Mutating a nanobody against a Hydrogenophaga META domain protein

The target is a META domain-containing protein from Hydrogenophaga, possibly a single domain of it: MKTLSVVLGLSAVLAGCGHQPQSLPTLASLQALPGTQWVPADPALALLPLGQRPELQFVSPTQVIGHSGCNRFAGALHLGGGGLQMGPLAGTRRACTDELMVVESRVLRALDATRGGRLEPGQLVLLDARGAELMRWVQRH

The starting binder is a nanobody (VHH), numbered sequentially along its chain: QVQLQESGGGLVQPGGSLRLSCAASGSVSSILSFGWYRQPPGKQREWVATIENDGSIYYADSVKGRFAISRDNAKNTVYLQMNDLKPEDTAVYYCNAFMSFDISWGQGTQVTVSS

Computed backbone of the complex, before any changes:
């Protein structure tokens, strides 16, 4: 009960150590995505070394770029009617370790399947056509 | 590699105008679009305007009708004409250049709109 209230209130729990990272404010709408940049929420992906870390950047209302964990990619961005769609995506064609090729497949498939997004404090949740969660991203400055 | 340098910022009264410039050097033939962004005090950087190589232009709703992006290809320079400035337009303004898989950013220029 009280901890559930606290779950609604981000701060409950982590209580006042003074150095807790603060999440960025929730974006007002998907139309605010241009100019923002994102990394995966999953720590297994977010903590990969530089050059292997997936990234997603919304360049403009019509353009997205990023890094899949193995290759850089770019493609069209379509925003409208509450929807979010990316692609077709084109990328560089490096071969990487088997583990990074799995990361790349996961990222690119999630991006290709995206049809919407849910905005949360400092986060973007990519959704498929049925509204199911595909992948969760954390905003970077 | 592309290097970008903004200029033209300053202090201006509400209702005034400024023109920002962003000069590109280096591998400028690889540039596909230019953008202007701004970071208001204590807030996140936000997109302002984009001009693509094909001449397509896009603006954020907050600046439509007041700001105009343009480019001079001979000088590899992009401009942001800002008219009817308001205190909420106060920010550090950045330009960027988009290449196929990468973005280069300028260092920023301060615009302050204040009485």
């Amino acid at each position: 009960m009280k901890t559930l209230s606290v779950v609604l209130g981000l701060s409950a729990v982590l209580a006042g150590c003074g150095h807790q990272p603060q999440s960025l404010p929730t974006l007002a709408s998907l139309q605010a995505l241009p100019g923002t940049q994102w990394v995966p929420a999953d720590p297994a992906l977010a903590l990969l070394p530089l050059g292997q870390r997936p990234e997603l950047q919304f360049v403009s209302p019509t353009q997205v770029i990023g890094h899949s964990g193995c290759n850089r990619f770019a493609g069209a961005l379509h925003l409208g009617g509450g929807g979010l769609q990316m692609g077709p995506l084109a990328g560089t064609r490096r071969a990487c370790t088997d583990e990074l090729m799995v990361v790349e497949s996961r990222v690119l498939r999630a991006l290709d399947a995206t049809r919407g997004g849910r905005l949360e404090p400092g986060q973007l949740v990519l959704l498929d056509a049925r509204g199911a969660e595909l992948m969760r991203w954390v905003q970077r400055h | 590699q592309v290097q970008l340098q903004e200029s033209g910022g300053g202090l201006v009264q509400p209702g005034g105008s400024l023109r920002l410039s962003c000069a590109a050097s280096g591998s400028v033939s690889s540039i596909l679009s230019f953008g202007w962004y701004r970071q208001p005090p204590g807030k996140q950087r936000e997109w302002v305007a984009t001009i693509e190589n094909d001449g397509s232009i896009y603006y954020a709703d907050s600046v439509k009708g007041r700001f105009a992006i343009s480019r001079d290809n001979a000088k590899n320079t992009v401009y942001l004409q800002m008219n009817d400035l308001k205190p909420e337009d106060t920010a550090v303004y950045y330009c960027n250049a988009f290449m196929s898989f990468d973005i280069s950013w300028g260092q920023g220029t301060q615009v302050t709109v204040s009485s």

Nothing here was measured, and all structures and effects on binding are computational predictions.

1. L32K/I103L is predicted to be beneficial and becomes the baseline. Binder position 32, in CDR1, has no persistent contact with the target as either leucine or lysine. In CDR3, Leu103 lies against the target's Val59 and Ile65 just as the isoleucine did, while the binder's Phe98 loses touch with Val59. The contacts offer no clear reason for the gain, and neither mutation can be credited alone.

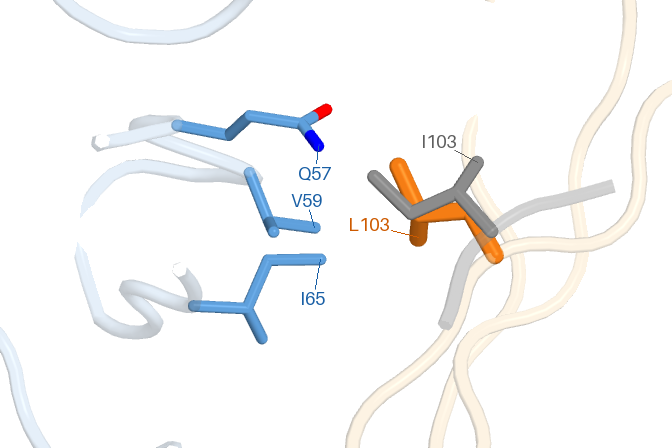
I103L near target Gln57, Val59 and Ile65, with the old side chain in gray, the new one in orange and target residues in blue. Throughout, dashed lines are the polar contacts of just the one model drawn; a bond that most other predictions lack is treated as absent in the text.

2. F98K, in CDR3, is computed to be favorable and is carried forward. The lysine rests on target Gln63 and Ile65, as the phenylalanine did. Elsewhere, binder Gln44 gains a hydrogen bond to the backbone of target Pro25, while binder Thr50 and Tyr58 let go of target Ser60 and Pro61, respectively. Lysine's methylene groups can supply nonpolar packing, so the site apparently does not need an aromatic ring.

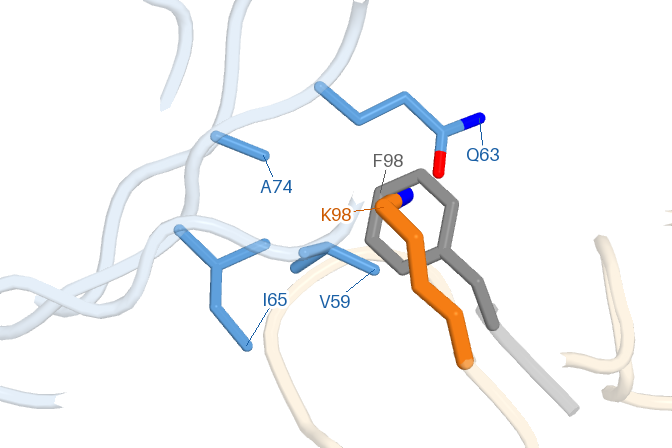
F98K beside target Val59, Gln63, Ile65 and Ala74.

3. I57T is predicted to be neutral, and the baseline stays as it is. Neither side chain at this CDR2 position engages the target consistently, which probably explains why its polarity matters so little.

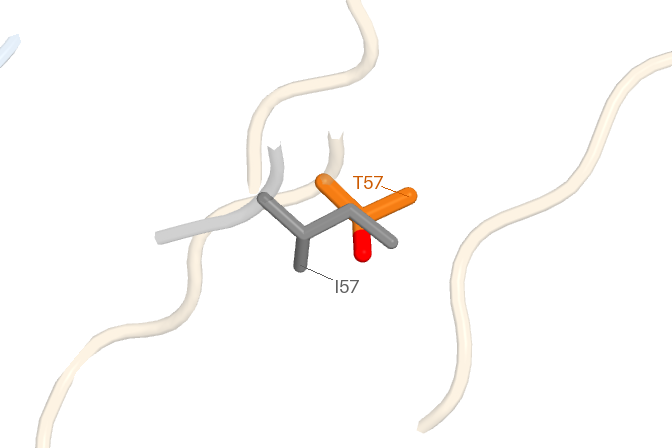
I57T, with no target residue close enough to be drawn.

4. L103Q is predicted to impair binding severely and is dropped. The leucine covered target Val59 and Ile65, whereas the glutamine variant cannot be placed on the target with confidence. There are thus no new contacts to read, but a polar amide is plausibly a poor partner for two aliphatic side chains that cannot hydrogen-bond with it.

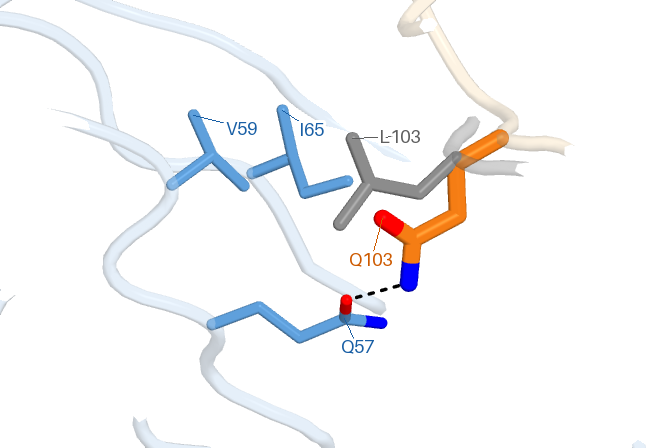
L103Q alongside target Gln57, Val59 and Ile65.

5. K98L is superior by the score and gives a new baseline. Leu98 keeps the contacts with target Gln63 and Ile65 and also reaches Val59. Binder Thr50 settles back onto target Ser60, and Gln44 gives up its bond to Pro25. Leucine now outranks both lysine and phenylalanine here, perhaps because it suits a largely nonpolar patch without bringing a charge or a bulky ring.

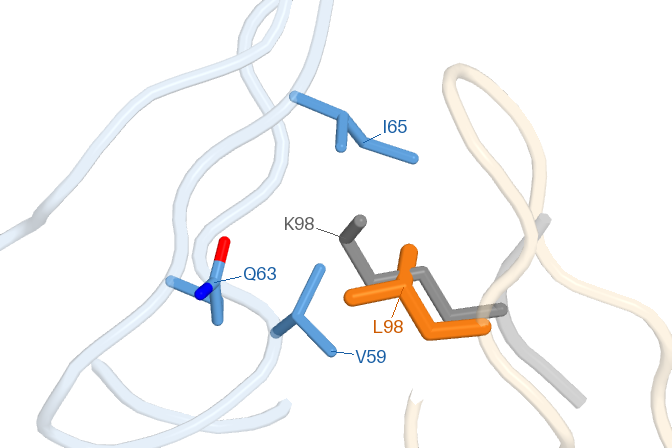
K98L next to target Val59, Gln63 and Ile65.

6. S100K leaves predicted binding essentially unchanged and is not adopted. The CDR3 serine only grazes target Ala74, and the lysine merely brushes Ala74 and Ile65. This position seems peripheral enough to accept a long, charged side chain without gaining from it.

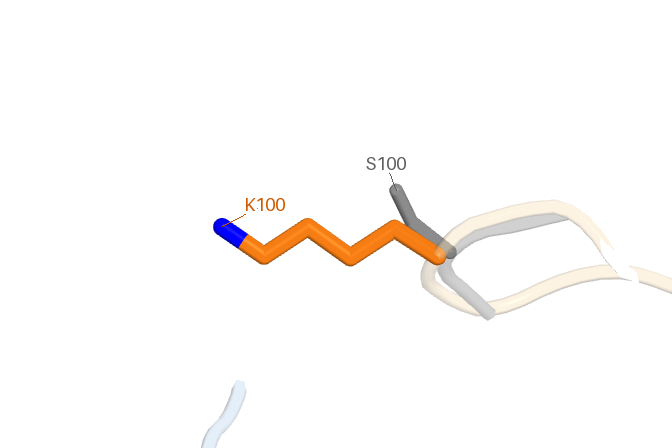
S100K, with no target residue near enough to appear.

7. T50Q, in CDR2, is computed to be unfavorable, so the threonine stays. Thr50 sits against target Ser60, while the glutamine forms hydrogen bonds to Ser60 and Gln63. Binder Gln44 also regains its bond to the Pro25 backbone, but Tyr58 loses contact with target Thr62. The longer side chain may disturb the neighboring packing, and new hydrogen bonds need not repay the cost of stripping water from polar groups.

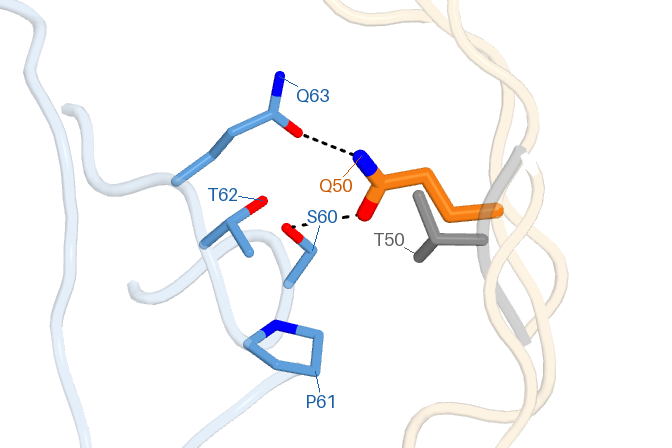
T50Q with target Ser60, Pro61, Thr62 and Gln63.

8. F101Q is predicted to be strongly deleterious and is discarded. In the baseline, this CDR3 phenylalanine lies across target Arg72, Phe73 and Ala74 on a strand and Ala90, Gly91 and Thr92 on a loop, and its backbone hydrogen-bonds to Arg72. Glutamine retains only the packing with Arg72 and Phe73. The broad, flat ring appears to bridge strand and loop in a way the slimmer polar side chain cannot.

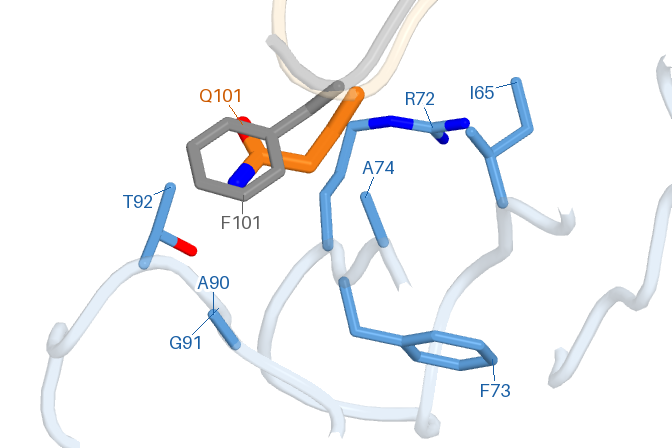
F101Q amid target Ile65, Arg72, Phe73, Ala74, Ala90, Gly91 and Thr92.

9. T50E/L98T is far inferior by the score, and the baseline holds. Glu50 replaces the threonine's packing on target Ser60 with a hydrogen bond. Thr98 makes only glancing contact with target Val59, Gln63 and Ile65, which leucine covered well, and binder Leu103 comes away from Ile65. Thinner coverage of this patch is a likely cause, but a longer polar residue at position 50 was already unfavorable in step 7, so both mutations may contribute.

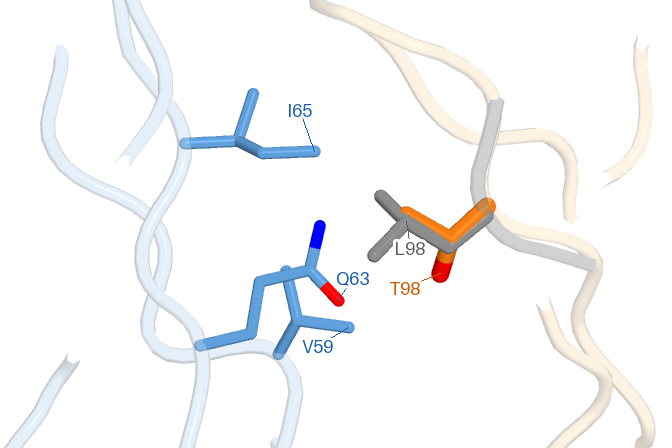
L98T facing target Val59, Gln63 and Ile65.

10. F34L/I57T/S100K/D102E is predicted to improve binding, and the whole set enters the baseline. Binder positions 34, in CDR1, and 57 have no lasting target contact before or after, and Lys100 skims target Ala74 as the serine did. In CDR3, Asp102 had a salt bridge to target Arg72, but Glu102 only brushes Arg72 and Ile65. In the binder's framework, Gln44 gains a hydrogen bond to target His141 and Trp47 gains contact with Ser60, while in CDR3 Leu103 leaves Ile65. I57T and S100K were each neutral alone, which hints at F34L, D102E or a joint effect, but the source of the gain is not isolated.

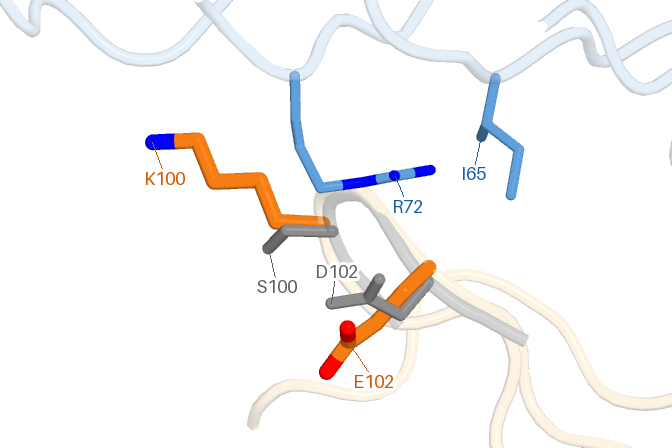
D102E and S100K, shown with target Ile65 and Arg72.

11. E102F is computed to make no real difference, and the glutamate is retained. The phenylalanine touches target Ile65 and Arg72 as lightly as the glutamate did. Since an acid and an aromatic ring fare alike, this position probably contributes little in the current baseline.

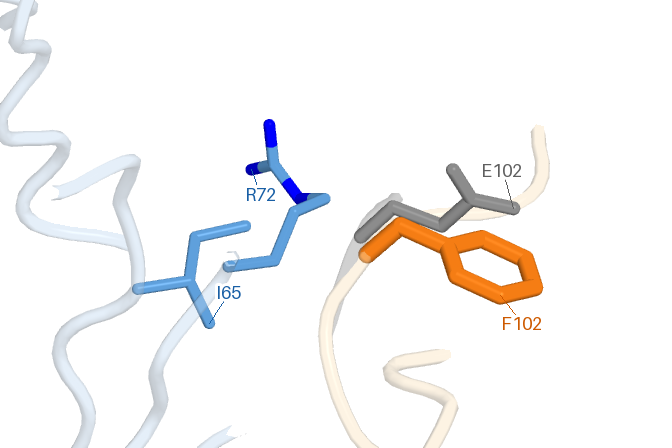
E102F near target Ile65 and Arg72.

12. Y58T is predicted to be deleterious and is set aside. The CDR2 tyrosine leans on target Pro61 and Thr62, while threonine makes no stable contact. Binder Ser33 also loses its hydrogen bond to target Gln63, and Gln44 trades His141 for the Pro25 backbone. Added packing of binder Leu98 on Val59 and Glu102 on Arg72 does not compensate. Aromatic rings pack well against proline, and threonine is probably too short to reach this target loop.

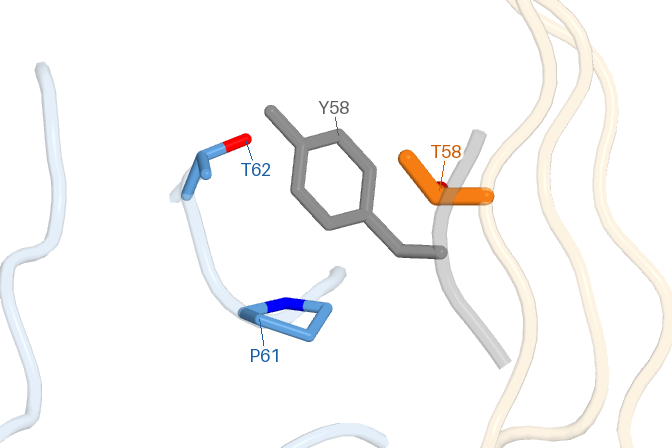
Y58T opposite target Pro61 and Thr62.

13. S33T/F101R is computed to be highly unfavorable and is not kept. The baseline has a hydrogen bond from Ser33, in CDR1, to target Gln63, and the Phe101 ring spanning the Arg72 strand and the Gly91 loop. The variant yields no reliable binding mode. Step 8 makes the loss of the ring the main suspect, and an arginine might also be repelled by target Arg72, though S33T is never tested alone.

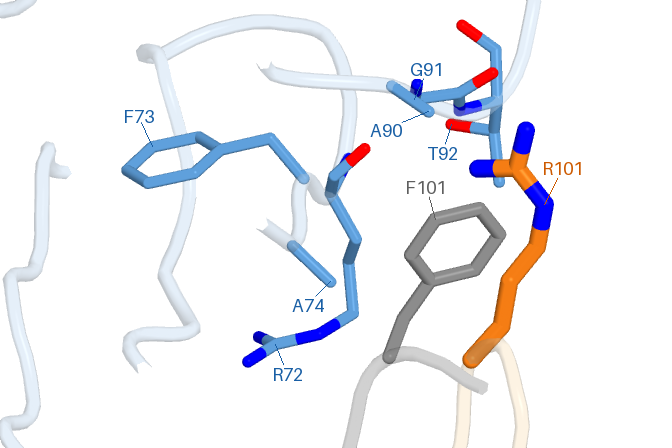
F101R, overlaid on the baseline's pose, with target Arg72, Phe73, Ala74, Ala90, Gly91 and Thr92.

14. Y58N/E102D is inferior by the score, leaving the baseline in place. Asn58 only just reaches target Pro61, where tyrosine covered both Pro61 and Thr62. Asp102 lies against target Arg72 and restores the salt bridge, and binder Leu98 and Leu103 pick up Val59 and Ile65, respectively. However, binder Gln44 loses His141 and Trp47 loses Ser60. Read with step 12, this suggests that removing the tyrosine is costly and that the salt bridge cannot make up for it.

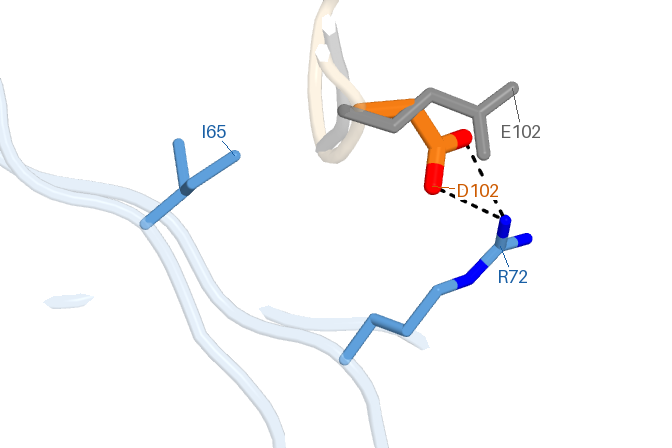
E102D beside target Ile65 and Arg72.

15. Y58M/L98S/F101D/L103F is predicted to impair binding drastically and is rejected. The model finds no dependable placement for this variant. Together the mutations replace the binder side chains that covered target Pro61 and Thr62 (Tyr58), Gln63 and Ile65 (Leu98), the Arg72 strand and Gly91 loop (Phe101), and Val59 (Leu103). Their effects cannot be separated, although the loss of Phe101 could be enough on its own.

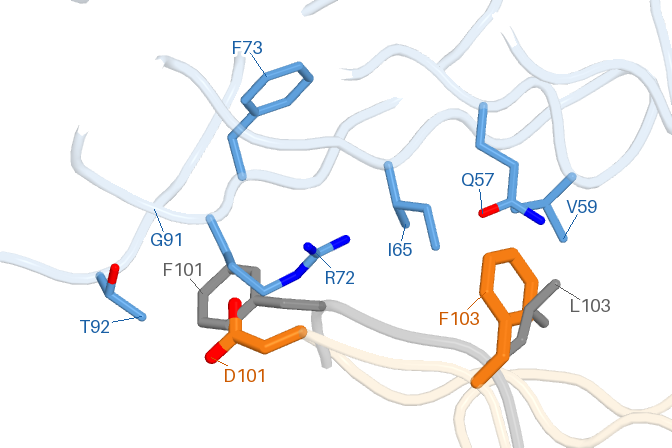
F101D and L103F, superimposed on the baseline's pose, with target Gln57, Val59, Ile65, Arg72, Phe73, Gly91 and Thr92.

The best design is the baseline from step 10, which carries L32K/F34L/I57T/F98L/S100K/D102E/I103L. It is predicted to bind far better than the starting nanobody, with a confidently modelled interface.

Its sequence is: QVQLQESGGGLVQPGGSLRLSCAASGSVSSIKSLGWYRQPPGKQREWVATIENDGSTYYADSVKGRFAISRDNAKNTVYLQMNDLKPEDTAVYYCNALMKFELSWGQGTQVTVSS

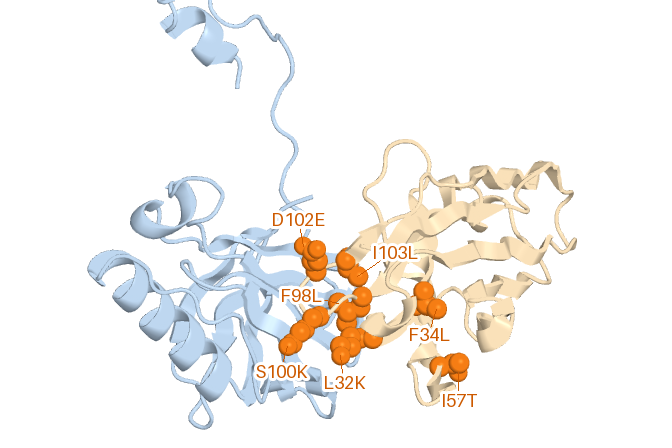
The final complex, with the target in pale blue, the binder in pale orange and the side chains that differ from the start as orange spheres.

Against this target, the predictions favor nonpolar packing from CDR3, supported by CDR2. Binder position 101 does best with phenylalanine spanning target Arg72 to Ala74 and Ala90 to Thr92. Leucines at 98 and 103 suit the patch formed by target Val59, Gln63 and Ile65. Tyrosine is preferred at 58, against target Pro61 and Thr62, and a compact threonine at 50, against Ser60.

The final model also has hydrogen bonds from binder Ser33 to target Gln63, Glu52 to Thr62, Tyr37 to the Val59 backbone and Gln44 to His141, with binder Trp47 resting on target Pro34, Ser60 and Pro61. None of these binder residues is varied alone, so their individual worth is unknown. Binder positions 57, 100 and 102 appear tolerant, and the salt bridge to Arg72 seems dispensable.

The predictions argue against polar or charged replacements at 101, glutamine at 103, short polar side chains at 58 and probably 98, and longer polar ones at 50, even when these add hydrogen bonds.